Side-chain replacements in a minibinder against a staphylococcal Arm DNA-binding domain-containing protein

The target was the Arm DNA-binding domain-containing protein from Staphylococcus.

Target sequence: MQLEKRGKKWRYRIFYIDDNGVRKSLSKSGFNTRAEAKRAAIEVENALNKGMQENKNYRLNEWLEYYLKTWRNDKLSESTIEIEKFSKMRVMKFYGNIPIKNITSSKHQEFINDLIEKKYSKSTIKKSHSFLKRALQRAVYDRLIYFNPCEGIELRHKDLSEPQKAQYLPKEQIKPFLEMVKKRDIH

Starting binder sequence: MTEEEEQKRKFEALERFLKILEKFGKKMTPLLLAHMKEFTRLFDNGTAEELEKHVKYAYRELEAQ

Computed backbone of the complex, before any changes:
């Protein structure tokens, strides 16, 4: 999506390629805040996905099995493969075997909030979010959905659970901790 | 037992095993990986009873490490 300020108001524009390969755009103006324009745009994106033709309708279990087999099978360690299988099971437990076009941004936020409420670690929540986001990005590339509903999801609850671990360390421990943080950013 | 009850028990066992992973999963050890692989196999191809027994066994073995 594209968000623009037009005078004192905000506008969104949404671009997608329809079933005939034609580039389309949708726009709406008159929003008082950027956040209101963004929320309105997200709802339109979710509605466009839900309107996809039935013959393009993968269910979540089938899609995630295909994604793991086709796009994650090369060069991955045994441990990475098993971690992703458990990410899939965590996702499947929350969503059930729904059509992938029915996954919405609000439902994905509910998934993240459910993991926080169940007291899963930041690492586990991030892995689960990133797994589904990547799998649904492949679905966008394959034109099974127009937009990835995992985009723009707020992970601030995970960050709030971490600030105490990221706080200042005694001088004798600072260097090893900083090197550890840099290595995690490579994931 | 109905197929629905069987699947419900499997998802309950999954919830328990996910908590085991949170407790012991900061380091991927060969023992942990072996229990994860066996869990996946039984979830797909085993009974809820077999899966429940595996979860108890995995917890005791990981706890003893």

All structures were modelled, and every statement about binding is a prediction drawn from those models rather than a measurement.

With the starting design as the reference, E15L in the binder's first helix gave a large predicted loss. E15 had rested against target K93 and formed a salt bridge with it. Leucine cannot pair with that charge, which may explain why the variant could not be placed reliably on the target.

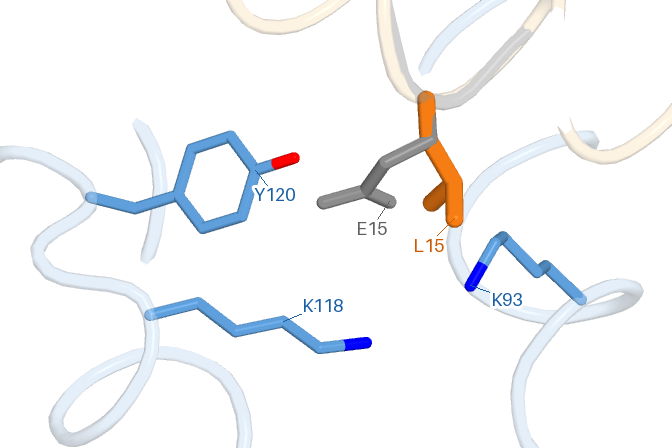
E15L overlaid on the reference near target K93, K118 and Y120, with the old side chain gray, the new one orange and target residues blue. These views use one predicted model apiece and draw its polar contacts as dashes; the discussion ignores those that don't recur across predictions.

F39M, in the second helix, was strongly disfavored by the calculation. The phenylalanine had lain against target F86 and M89, whereas methionine only grazed F86. In this background, the ring appeared to supply packing that a flexible chain did not.

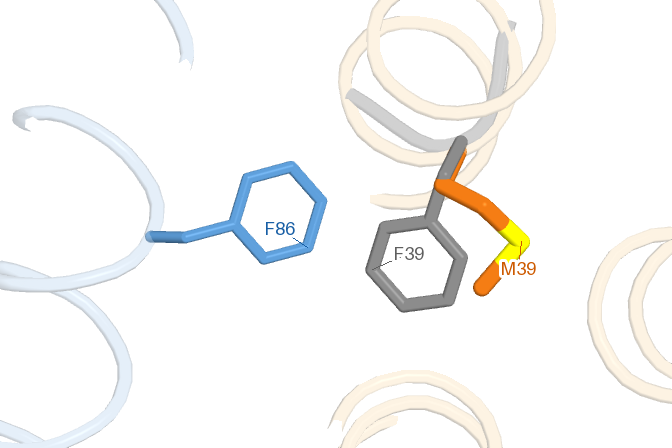
F39M beside target F86, with the earlier binder superimposed.

The modelled interface deteriorated sharply with E22I in the first helix. E22 had touched target Y120 and T124 and formed hydrogen bonds with T124 and with the side chain and backbone of S121. An isoleucine side chain cannot accept such bonds, a likely reason that no convincing complex emerged.

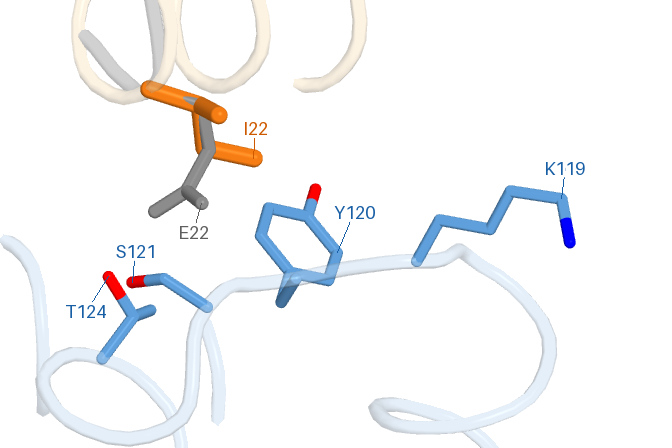
E22I overlaid on the reference near target Y120, S121 and T124.

E15S+L18S, both in the first helix, came out far behind in the prediction. L18 had nestled among target F86, R90 and Y120. Small, neutral serines would be expected to give up both this packing and the E15 salt bridge, but the binder's placement was uncertain and the effects could not be separated.

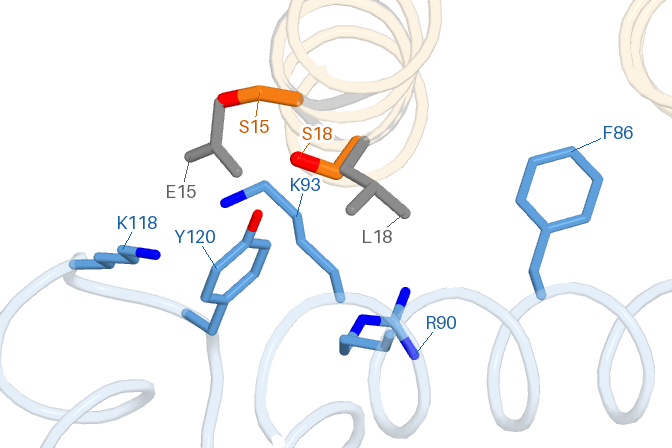
E15S+L18S overlaid on the reference near target F86, R90, K93 and Y120.

A large predicted loss followed E22I+K37H. In the second helix, K37 had formed a salt bridge with target E78 and touched E82, a role poorly suited to the shorter, mostly neutral histidine. No dependable arrangement was found, but E22I alone had done the same, leaving the cost of K37H unknown.

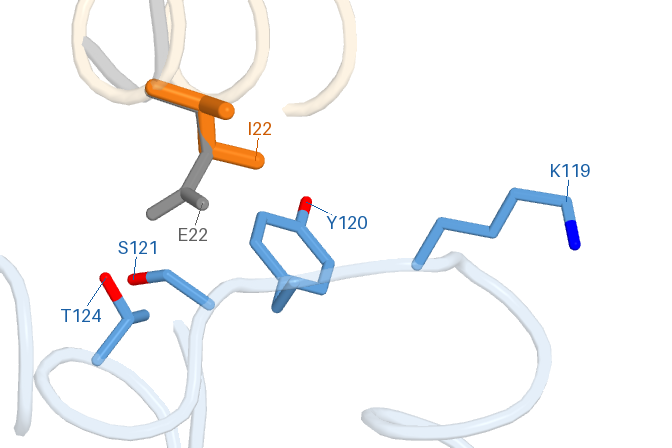
E22I from E22I+K37H, overlaid on the reference near target Y120, S121 and T124.

The calculation heavily disfavored F11W+M36I. F11 in the first helix had leaned on target K93, and M36 in the second had fitted against E82, I83 and F86. Either tryptophan's bulk or isoleucine's branching could have disturbed the fit, though the model was too uncertain to tell.

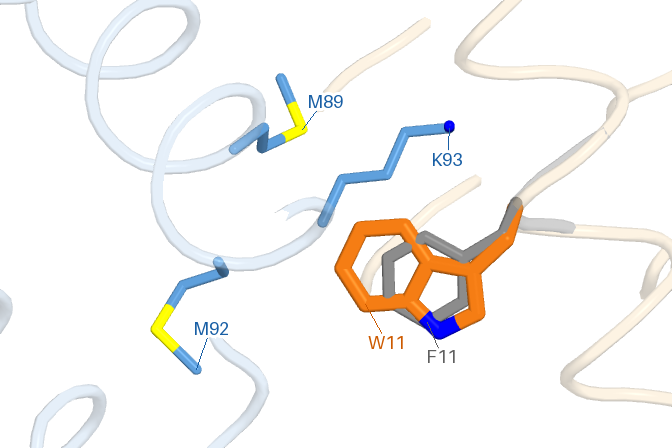
F11W from F11W+M36I, overlaid on the reference near target M89, M92 and K93.

M36R fell far behind in the prediction and left the binder without a well-defined position. Although target E82 offered an opposite charge, arginine probably suited the nonpolar surface of I83 and F86 less well than methionine had.

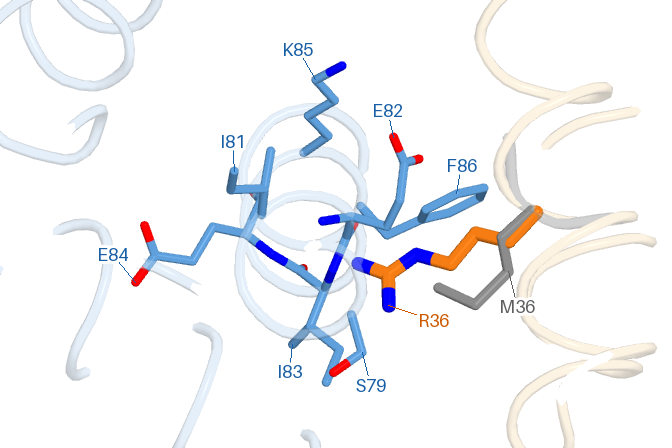
M36R overlaid on the reference near target E82, I83 and F86.

With L21M in the first helix, the modelled interface improved, and this variant became the reference. Methionine touched target F86 as leucine had, but the binder shifted, bringing its F11 against target M92 and its E15 into a hydrogen bond with target Y120. The unbranched side chain may have allowed the helix to settle more favorably.

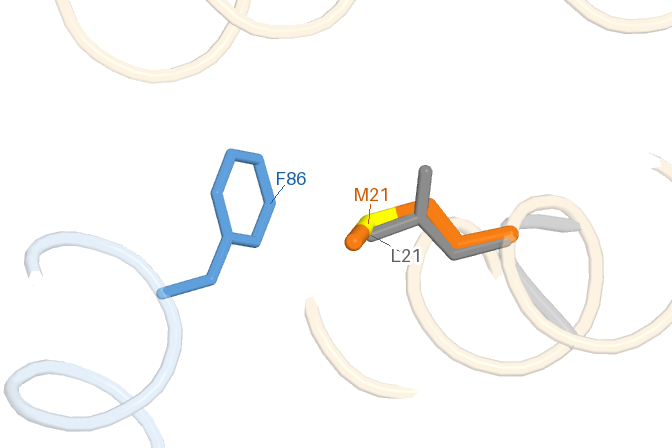
L21M beside target F86, with the earlier binder superimposed.

Added to this reference, K19F in the first helix produced a large predicted loss. K19 had formed a hydrogen bond with the backbone of target K118 and lain against Y120. Phenylalanine lacks a side-chain donor, which plausibly contributed to the absence of a credible complex.

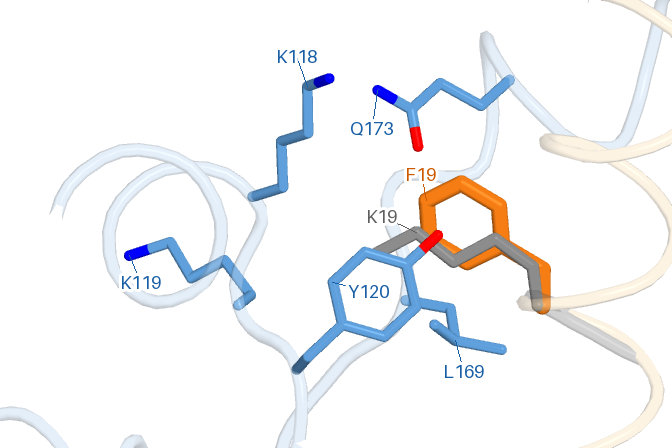
K19F overlaid on the reference near target K118, Y120 and L169.

M36G made the modelled interface deteriorate markedly. Glycine only brushed target E82 and F86 and no longer reached I83. As the binder moved, its M28 and K37 gained contacts with target E82, but F11, L14 and L33 lost theirs with target M92, F86 and S79, respectively. Methionine's nonpolar bulk thus seemed to help seat both helices.

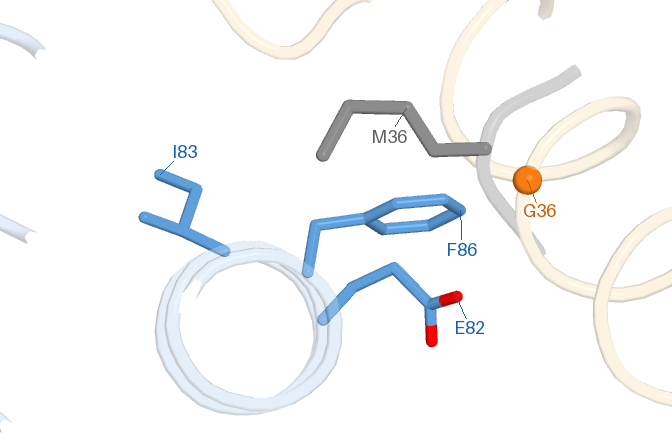
M36G with target E82, I83 and F86.

F43Q, in the second helix, was strongly disfavored by the calculation. F43 had made a hydrophobic contact with target M89, for which polar glutamine was presumably a poor partner. The variant's own contacts could not be assigned with confidence.

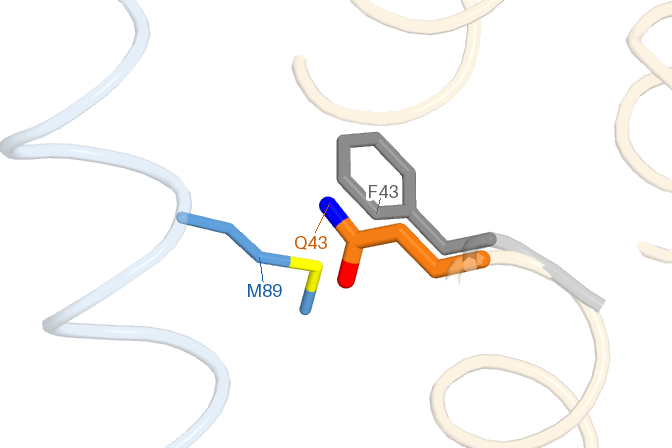
F43Q overlaid on the reference near target M89.

The prediction put F17M+E22L far behind the reference, with no trustworthy binding arrangement. These first-helix replacements removed an aromatic ring beside target F86 and the carboxylate that had bonded to target S121 and T124. The result agreed with E22I, although F17M may also have contributed.

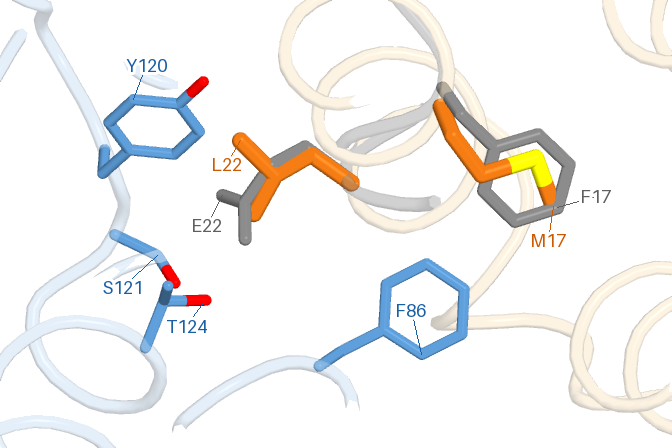
F17M+E22L overlaid on the reference near target F86, S121 and T124.

For E15W+M28L, the predicted loss was large and the binder's position unresolved. In the reference, E15 had formed salt bridges with target K93 and K118 and a hydrogen bond with Y120, while M28, in the loop after the first helix, had touched target S79 and I83. Losing the charge may have sufficed, as E15L suggested, so M28L could not be judged separately.

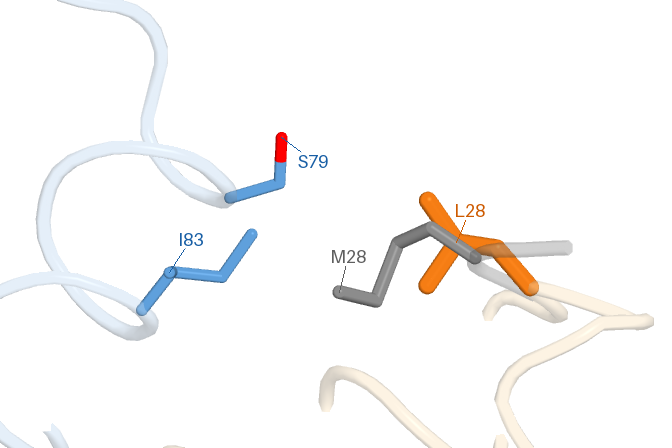
M28L from E15W+M28L, overlaid on the reference near target S79 and I83.

The modelled interface deteriorated greatly with F11L+K37S. F11 had spanned target M92 and K93, and K37 had lain along target E78 and E82. Leucine offers less surface and serine cannot form the E78 salt bridge, so either could account for the failure to find a reliable fit.

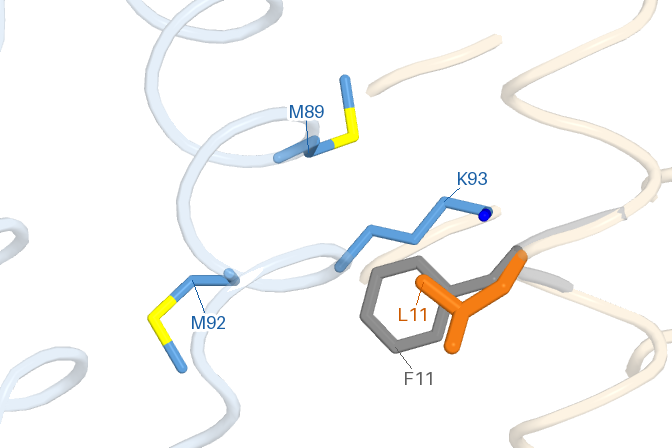
F11L from F11L+K37S, overlaid on the reference near target M89, M92 and K93.

L18F+K19R brought a predicted gain and was carried forward with L21M as the reference. F18 retained contact with target R90 and Y120 and reached F86, which L18 had no longer touched in the L21M design. R19 kept the hydrogen bond to the target K118 backbone and the Y120 contact, and added packing against K118 and L169. The binder shifted, costing E15 its packing against target K93 and its salt bridge with K118. The larger side chains apparently outweighed this, but neither could be credited alone.

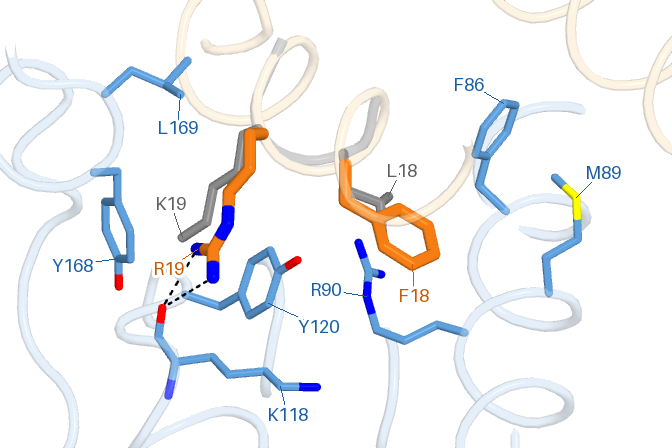
L18F+K19R with target F86, R90, K118, Y120 and L169.

Repeated on this reference, F39M came out about level in the prediction and was not retained. Methionine again lost target M89 and only skimmed F86. This time the binder moved, so that F18 reached target M89 and E15 recovered its lost contacts, while L14, R19 and Y59 parted from target F86, L169 and L178, respectively. F18 may have compensated for the missing ring, which would explain the milder outcome.

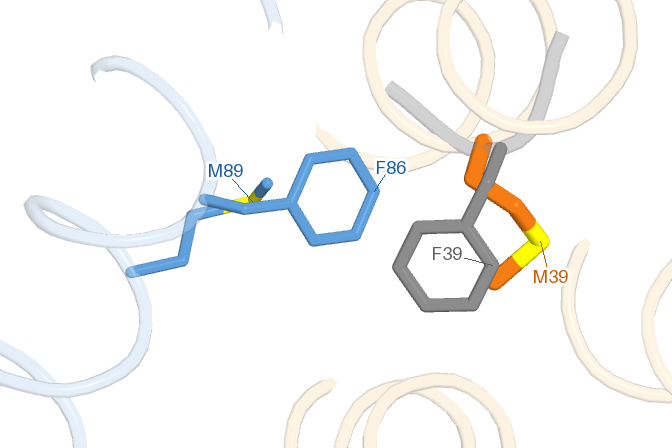
F39M with target F86 and M89.

The best design overall was L21M+L18F+K19R, which came out ahead of the start and had a confidently modelled interface.

Final binder sequence: MTEEEEQKRKFEALERFFRIMEKFGKKMTPLLLAHMKEFTRLFDNGTAEELEKHVKYAYRELEAQ

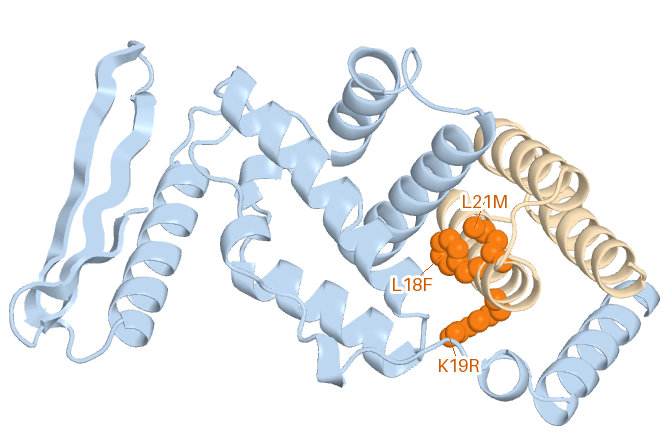
The final complex, with the target pale blue, the binder pale orange and the side chains from L21M+L18F+K19R as orange spheres.

Taken together, the predictions favored a hydrophobic face around target F86 and M89, supplied by binder L14, F17, F18, M21, M36, F39 and F43 and flanked by F11, M28 and L33. Methionine was preferred at 21 and 36, and phenylalanine at 18 together with arginine at 19. Around this face, the favored design kept an acidic E15 for target K93, a hydrogen-bond donor at 19 for the K118 backbone, and an acceptor at 22 for target S121 and T124. It also paired a basic K37 with target E78, although that residue was never varied alone.

The calculation disfavored hydrophobic replacements at binder positions 15, 19 and 22, arginine or glycine at 36, and glutamine at 43. Phenylalanine remained the safer choice at 39, where methionine was tolerated only in the final background.